Side-chain changes in a nanobody against a bacterial oxidoreductase

We start with a nanobody of 116 residues, set against a bacterial NAD(P)-dependent oxidoreductase of the SDR family. It sits with all three CDR loops and part of its framework on a largely hydrophobic surface. A structure prediction model supplies every pose and outcome here, and none has been measured.

The target sequence is: MALFSGITALITSGTSGIGRVTAVTFAREGGNVVISGRRQAEGEKVVAEILAAGREHGIKARFVQGDITNEASVQAAVQAAVNISGTLDFAFNNAGIELAGVSLAE

The starting nanobody is: EVQLVESGGGLVQAGGSLRLSCAASGSISNFLLMGWYRQAPGKQRVVVASISGGGGTRYSNSVKGRFTISRDNAKNTVYLQMNSLKPEDTAVYYCWLFSDTAELYWGQGTQVTVSS

The predicted pose of the binder on its target:
Amino acid sequence: MALFSGITALITSGTSGIGRVTAVTFAREGGNVVISGRRQAEGEKVVAEILAAGREHGIKARFVQGDITNEASVQAAVQAAVNISGTLDFAFNNAGIELAGVSLAE
Amino acid sequence: EVQLVESGGGLVQAGGSLRLSCAASGSISNFLLMGWYRQAPGKQRVVVASISGGGGTRYSNSVKGRFTISRDNAKNTVYLQMNSLKPEDTAVYYCWLFSDTAELYWGQGTQVTVSS
């Protein structure tokens, strides 16, 4: 059984750096991933990488364009997570640290 | 480098309780998630419980209501309180840590044996 099975996380600025590595690692261990970032094409490339890493666990991944400090962007990210698993369980910033000031049901 | 040390395992009668500890040491400032899995001989590993750096917890259905994961705010230590133990809980219990640098670490395991 994978460590993150049934868990969905949002990783802000997840298209590069530690955020990307966090997303890929989370998916490799069976977690569903929503990433955010400013460029759609970069986001789609990273989603493909995430899906490949989590292939054996059948994980789901989505890219949401935008900045999570924006209310509409937060709402879009939550909706993407709801569409995946019914909930958004954790939110991590681009350094992989749990996002301060975002409170989601667990 | 991060090292995880489990303790608190042992032999206990069915219906009894044990408290497992996992102490993290080394170069760690924070963690994203910590948790426990267990593995019986010849079986696949089974996720037991997890706790986030922010305090959120999750449990497998087989342990809900019987096990509680918690953390020590002053230390990088998590605990697993195991109540109402059953023979099917017999396994090696492993602590794991997902760090803020996206690295996974695993402990060496502690044996829990529940006699009928």
């Amino acid at each position: 059984m994978a460590l993150f099975s049934g868990i969905t996380a949002l990783i802000t600025s997840g298209t590069s750096g530690i955020g990307r590595v966090t997303a890929v690692t989370f998916a490799r261990e069976g977690g569903n991933v929503v990433i955010s970032g400013r460029r759609q094409a970069e986001g789609e490339k990273v989603v493909a990488e995430i899906l490949a890493a989590g292939r054996e666990h059948g994980i789901k991944a989505r890219f949401v364009q935008g900045d999570i400090t924006n209310e509409a962007s937060v709402q879009a990210a939550v909706q993407a997570a709801v569409n995946i698993s019914g909930t958004l369980d954790f939110a991590f910033n681009n350094a992989g640290i749990e996002l301060a000031g975002v409170s989601l049901a667990e | 480098e991060v090292q995880l040390v489990e303790s608190g395992g042992g032999l206990v009668q069915a219906g009894g309780s044990l408290r497992l500890s996992c102490a993290a040491s080394g170069s760690i400032s924070n963690f994203l998630l910590m948790g426990w899995y267990r593995q019986a001989p010849g079986k696949q590993r089974v996720v037991v419980a997890s706790i986030s750096g922010g305090g959120g917890t999750r449990y497998s259905n087989s342990v809900k209501g019987r096990f509680t994961i918690s953390r020590d705010n002053a230390k990088n230590t998590v605990y697993l309180q195991m109540n109402s133990l059953k023979p099917e809980d017999t396994a090696v219990y492993y602590c794991w840590l997902f760090s803020d640098t996206a690295e996974l670490y695993w402990g060496q395991g502690t044996q829990v044996t529940v006699s009928s």

Numbering is sequential along each chain, with no antibody scheme. In CDR1, Leu32 touches target Phe92, Gly96 and Ile97, while Leu33 meets target Phe4 and Phe90. In CDR2, Arg58 forms a salt bridge with target Asp89. In CDR3, Trp96 covers target Leu3 and Phe4, and Phe98 reaches target Phe4, Thr22 and Thr25. Each candidate is made from the best design so far, which we call the baseline.

Our first candidate combines Asn30→Ser and Leu32→Asn in CDR1 with Arg58→His in CDR2, and it scores below the baseline. Position 30 has no stable contact either way. Asn32 gives up the leucine's hydrophobic contacts, and His58 keeps target Ile7 but loses the salt bridge. Either loss could contribute.

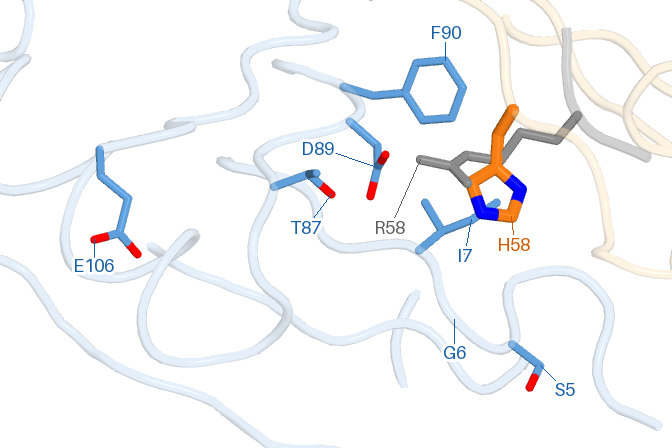
Arg58→His near target Ile7 and Asp89, with the old side chain gray, the new one orange and target residues blue. Here and below, any dashes link polar atoms that lie close in one sampled model; some don't hold up in repeat predictions, and the text doesn't count them.

Next come Ser52→Thr and Arg58→His in CDR2, with Asp100→Arg in CDR3. Predicted binding is reduced. Thr52 rests against target Phe90 just as serine does, and Arg100 only grazes target Ile18. His58 trades target Asp89 for Phe90, but we cannot separate that exchange from the other changes.

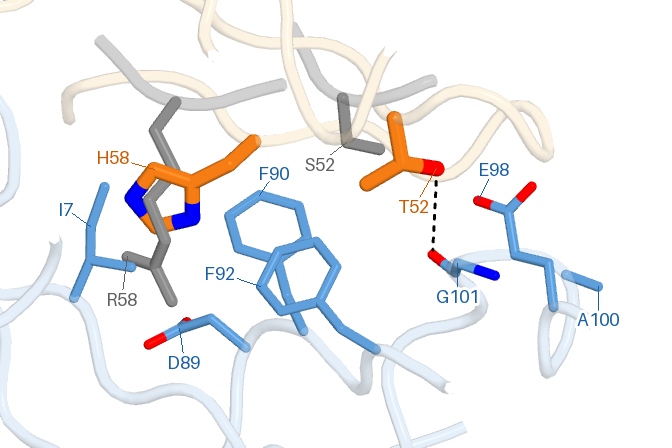
Arg58→His and Ser52→Thr beside target Ile7, Asp89, Phe90 and Phe92.

Now we take Leu33→Trp, Gly54→Asn and Trp96→Ser, one in each loop. The combination is predicted to be strongly deleterious, and the model cannot place the nanobody reliably. Tryptophan may crowd target Phe4 and Phe90, while serine offers little to cover target Leu3 and Phe4. Replacing Gly54 could also disturb its backbone hydrogen bond to target Glu98.

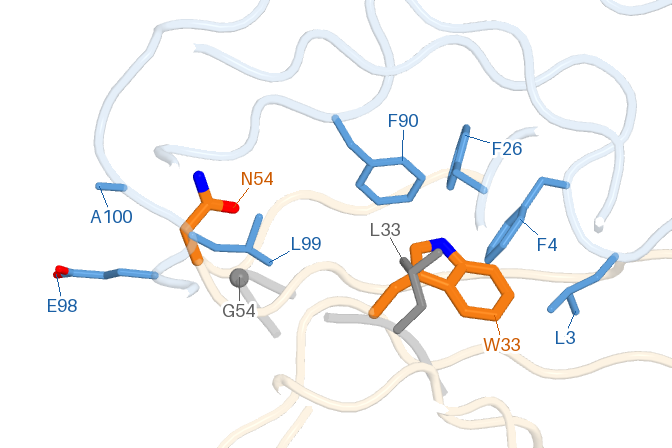
Leu33→Trp and Gly54→Asn, with target Phe4, Phe90 and Glu98.

Leu33→Ala in CDR1, paired with Leu104→Ile in CDR3, is predicted to strengthen binding. Alanine leaves target Phe4 and Phe90 and touches Phe92 instead, which the binder's Phe98 now reaches as well. Ile104 keeps the contact with target Glu29 and adds Leu3. Perhaps the smaller residue lets the aromatic rings settle together while branched isoleucine fills out the edge. Both changes enter the baseline.

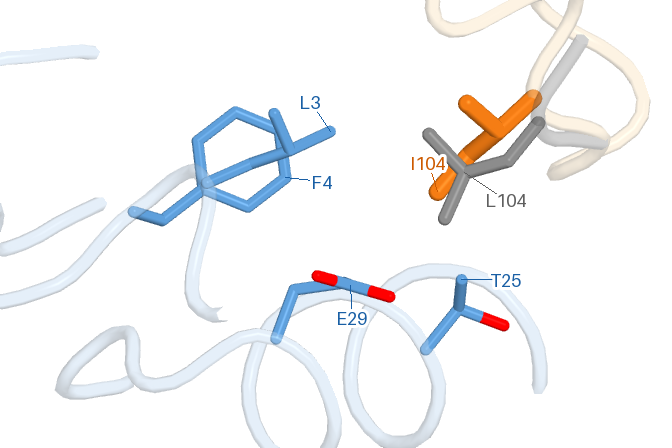
Leu104→Ile among target Leu3, Phe4, Thr25 and Glu29.

Within CDR2, Ser52→Gly and Thr57→Ser leave predicted binding essentially unchanged. Glycine retains only a trace of serine's contact with target Phe90, and position 57 loses its already faint touch on that ring. Neither side chain seems to carry much load, and we keep the baseline.

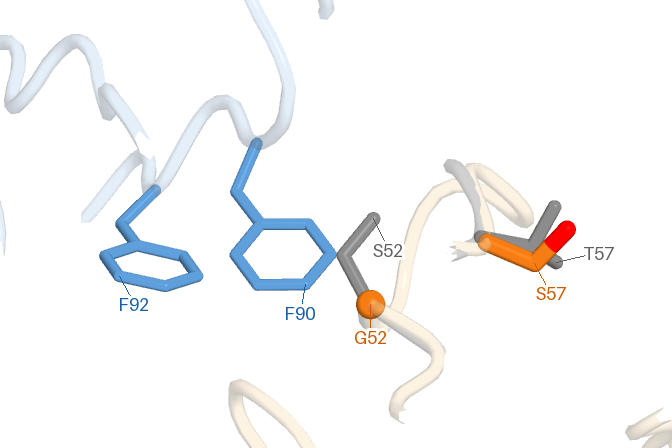
Ser52→Gly and Thr57→Ser next to target Phe90 and Phe92.

Arg58→His appears again, this time with Glu103→Lys in CDR3, and the pair scores above the baseline. Histidine stays against target Ile7 without the salt bridge, while the binder's Ser50 gains target Phe90. Position 103 has no lasting contact before or after, so the contacts explain little. The bridge is evidently dispensable here, perhaps because exposed ion pairs compete with water. We carry both changes forward.

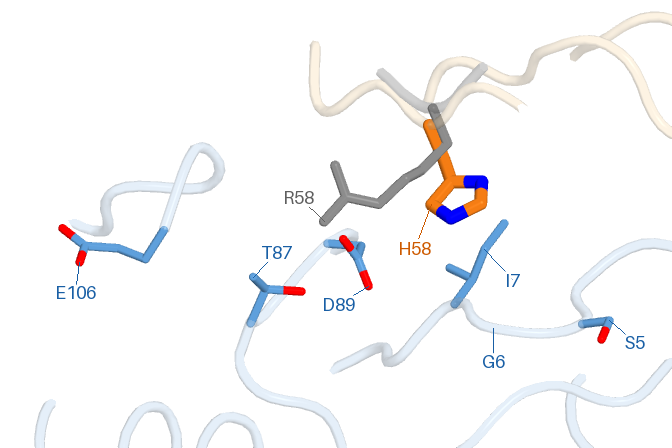
Arg58→His in the vicinity of target Ser5, Ile7 and Asp89.

With Ala33→Pro in CDR1 and Trp96→Asn in CDR3, predicted binding is sharply reduced, and no dependable pose emerges. Alanine only brushes target Phe90 and Phe92 in the baseline, but proline could distort the backbone. Asparagine removes the broad ring that covers target Leu3 and Phe4. As with serine, a small polar residue at 96 accompanies a collapse, though neither is tested alone.

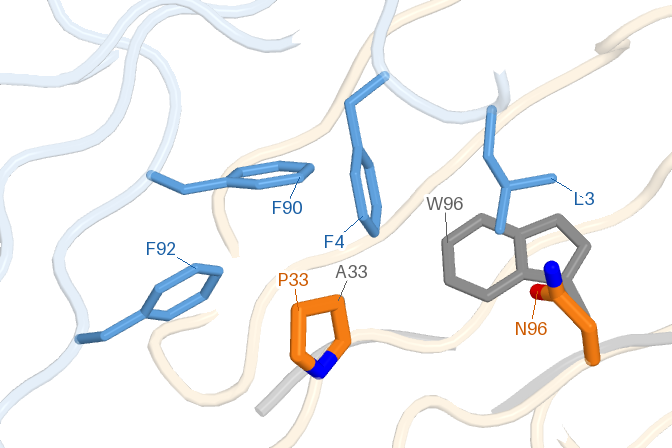
Ala33→Pro and Trp96→Asn laid onto the earlier design's pose, with target Leu3, Phe4, Phe90 and Phe92.

The next candidate, Leu32→Tyr in CDR1 with Ile104→Ser in CDR3, scores far below the baseline. Tyrosine meets target Thr22 and Phe92, as leucine now does, but serine lets go of target Leu3 and Glu29. Elsewhere, the binder's Ser50, Phe98 and Trp106 lose target Phe90, Phe26 and Leu3, respectively. Hydrophobic bulk at 104 may help seat the wider interface.

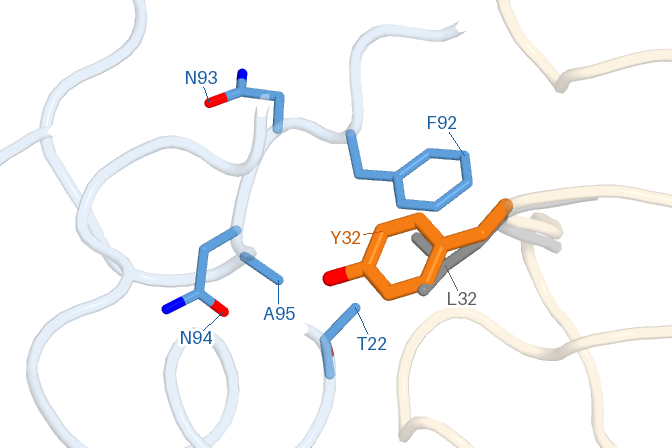
Leu32→Tyr alongside target Thr22, Phe92 and Asn94.

Ser52→Thr in CDR2 together with Ile104→Thr in CDR3 is predicted to weaken binding greatly. Thr52 adds target Phe92, and His58 picks up target Phe90. However, Thr104 loses target Glu29 and scarcely reaches Leu3, Phe98 slips off target Phe26 and Phe92, and Ser50 leaves target Phe90. Threonine is branched like isoleucine but shorter and polar, so branching alone seems insufficient.

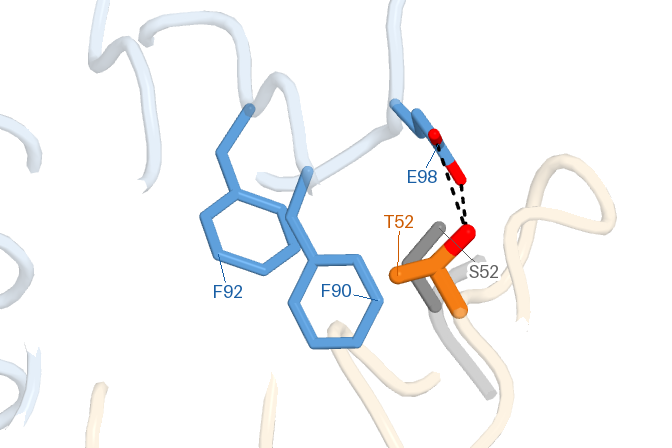
Ser52→Thr with target Phe90, Phe92 and Glu98.

Consider Leu32→Asn, Gly56→Asn and Asp100→Arg, again one per loop. Together they are predicted to be beneficial. Asn32 keeps target Phe92 but drops Thr22. Where glycine hardly meets the target, Asn56 lies against target Phe90 and hydrogen bonds to the backbone of Asp89. Arg100 exchanges a glancing contact with target Ile18 for a hydrogen bond to the backbone of Asn93. These bonds plausibly anchor the rim of the hydrophobic patch. All three changes join the baseline, although Asn32 and Arg100 each appeared in a lower-scoring candidate, so context seems to matter.

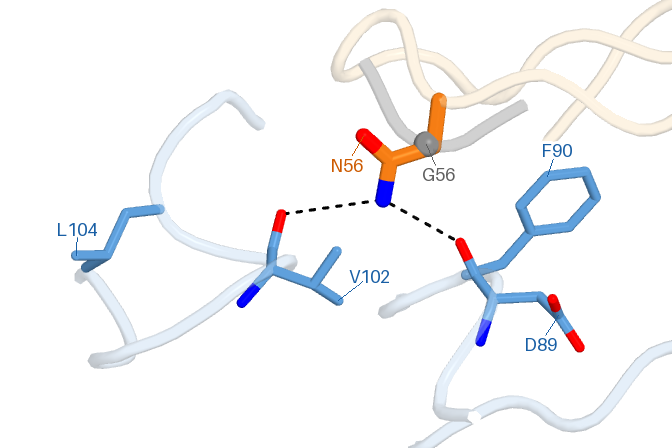
Gly56→Asn beside target Asp89, Phe90 and Val102.

Back in CDR2, Ser50→Phe and Thr57→Ala are predicted to be deleterious. The new ring reaches target Phe4 and Ile7 as well as Phe90, while Ala57 leaves Phe90 behind. His58 gains that same ring, and Ala102 gains a backbone hydrogen bond to target Thr25. But Asn56 loses its hydrogen bond, and Phe98 loses target Phe92. The added bulk may displace more useful contacts.

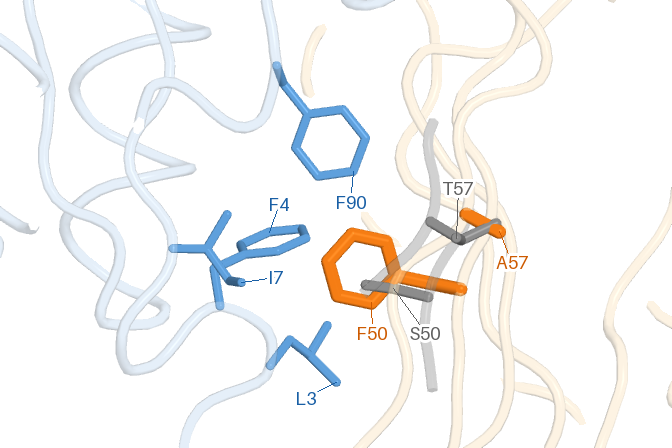
Ser50→Phe and Thr57→Ala, with target Phe4, Ile7 and Phe90.

For Gly54→Asn in CDR2 plus Ile104→Ser in CDR3, predicted binding is heavily reduced, and the pose becomes uncertain. Gly54 has no persistent contact in this baseline, whereas Ile104 spans target Leu3, Thr25 and Glu29. Losing that coverage fits the earlier polar replacements, though the loop may also need glycine's flexibility.

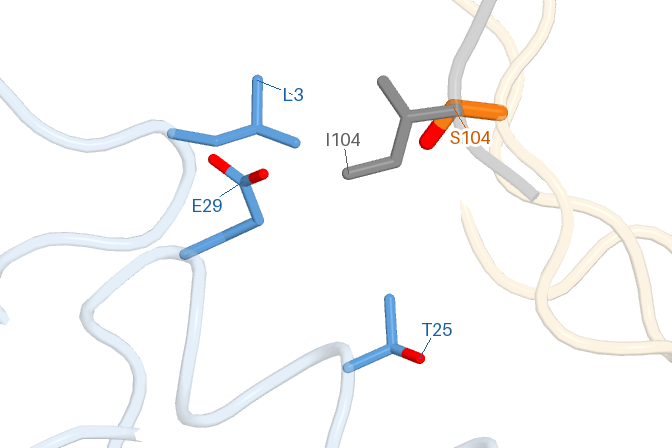
Ile104→Ser facing target Leu3, Thr25 and Glu29.

Asn32→Phe in CDR1 and Ile104→Leu in CDR3 give a candidate that scores below the baseline. Phenylalanine adds target Thr22 to the existing Phe92 contact. Leucine keeps target Leu3 and Glu29 but misses Thr25. Isoleucine's shape may suit this spot more closely, although the ring at 32 could share the cost.

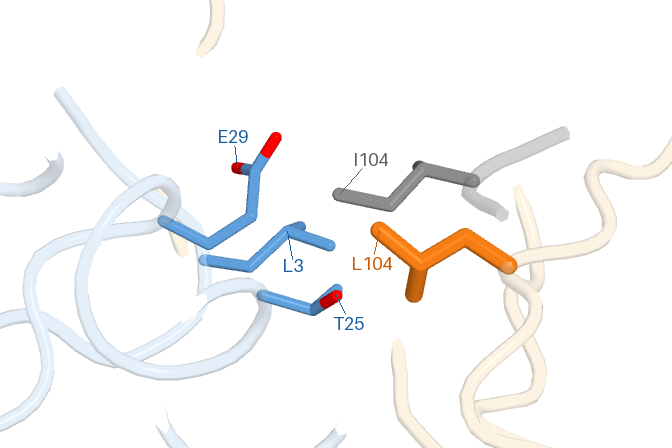
Ile104→Leu next to target Leu3, Thr25 and Glu29.

We turn to Asn32→Asp, Thr57→Phe and Phe98→Leu, spread across the three loops, which are predicted to weaken binding. Asp32 still meets target Phe92, and Phe57 only skims target Phe90. Leu98 retains target Phe92 but gives up Phe4, Thr22, Thr25 and Phe26, suggesting that this hollow needs the larger aromatic ring. Asn56 also loses its hydrogen bond. Framework Arg45 regains a salt bridge to target Glu29, present in the starting design, without rescuing the candidate.

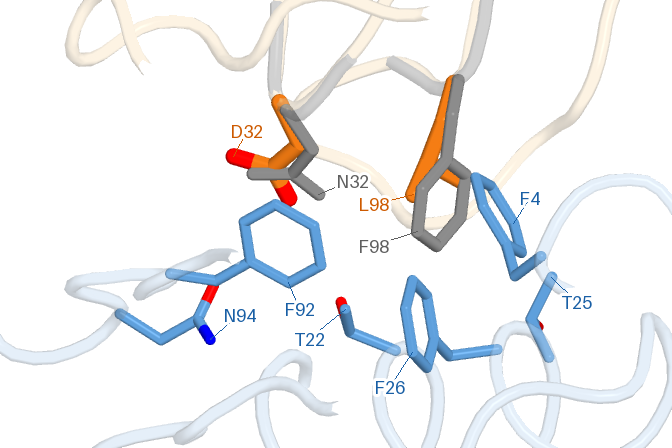
Phe98→Leu and Asn32→Asp among target Phe4, Thr22, Thr25, Phe26 and Phe92.

Asn32→Leu and His58→Arg restore starting residues in CDR1 and CDR2, and predicted binding is reduced. Leucine touches target Phe92 just as asparagine does. Arg58 recovers its salt bridge to target Asp89, and Arg45 bridges to target Glu29 and bonds to the Met1 backbone. Yet framework Tyr37 and Arg45 no longer nestle against that methionine. The ion pairs apparently do not repay what is lost.

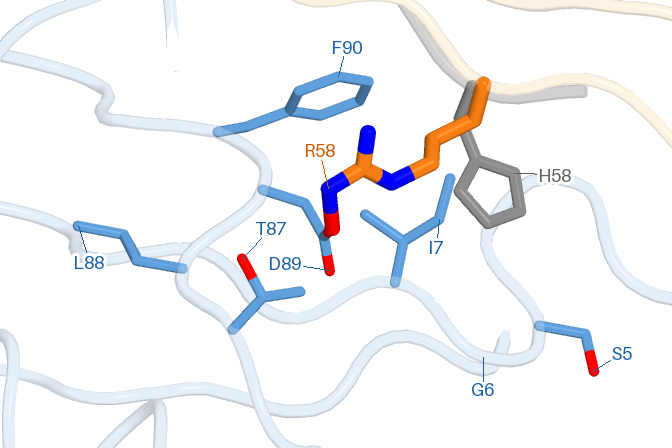
His58→Arg near target Ile7, Asp89 and Phe90.

Thr57→Arg and His58→Val, neighbors in CDR2, are predicted to be neutral. Arg57 finds no stable partner, while Val58 keeps target Ile7 and adds Asp89 and Phe90. A compact hydrophobic residue seems acceptable at 58, but the extra contacts bring no clear advantage, and the baseline stands.

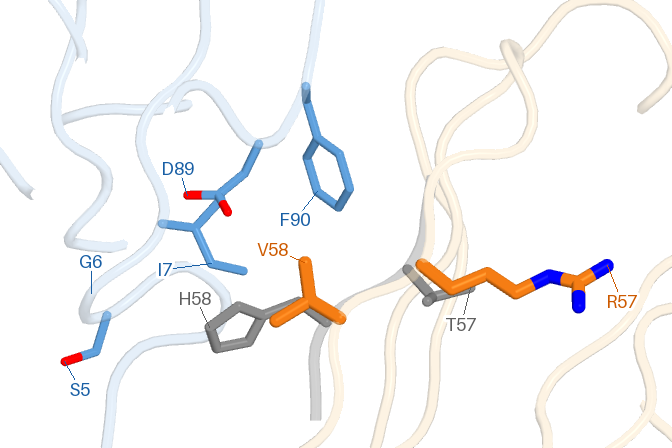
His58→Val and Thr57→Arg, with target Ile7, Asp89 and Phe90.

The best design overall therefore carries Leu32→Asn, Leu33→Ala, Gly56→Asn, Arg58→His, Asp100→Arg, Glu103→Lys and Leu104→Ile. Its predicted binding is greatly improved over the start, and its interface is modelled with confidence.

Its sequence is: EVQLVESGGGLVQAGGSLRLSCAASGSISNFNAMGWYRQAPGKQRVVVASISGGGNTHYSNSVKGRFTISRDNAKNTVYLQMNSLKPEDTAVYYCWLFSRTAKIYWGQGTQVTVSS

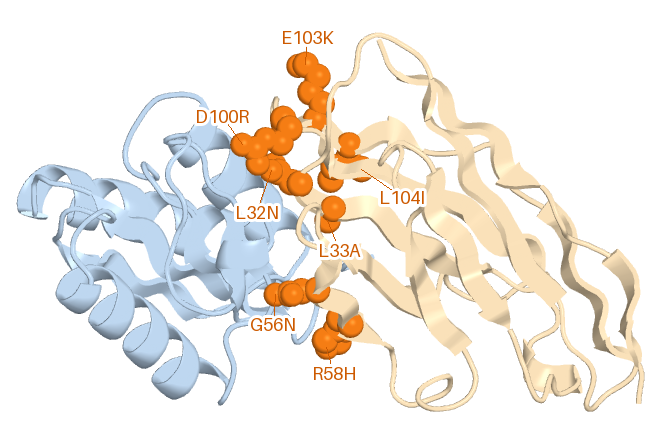
The whole final complex, with the target pale blue, the binder pale orange and side chains that differ from the start as orange spheres.

So what does this target want? Remembering that these changes come in groups, the predictions favor a hydrophobic core. Binder Trp96 covers target Leu3 and Phe4, Phe98 fills the space among target Phe4, Thr22, Thr25, Phe26 and Phe92, and Ile104 spans target Leu3, Thr25 and Glu29. Framework Tyr37, Val47 and Trp106 gather around the target's N terminus.

Around that core, they favor small residues at binder positions 33 and 50, and donors at 56 and 100 that reach the backbone of target Asp89 and Asn93. Asparagine suits 32 in the final context, histidine or valine serves at 58, and 57 appears permissive. They disfavor small polar residues at 96 or 104, a smaller side chain at 98, bulky rings at 32, 33 or 50, and salt bridges or extra contacts gained at the expense of the core's fit.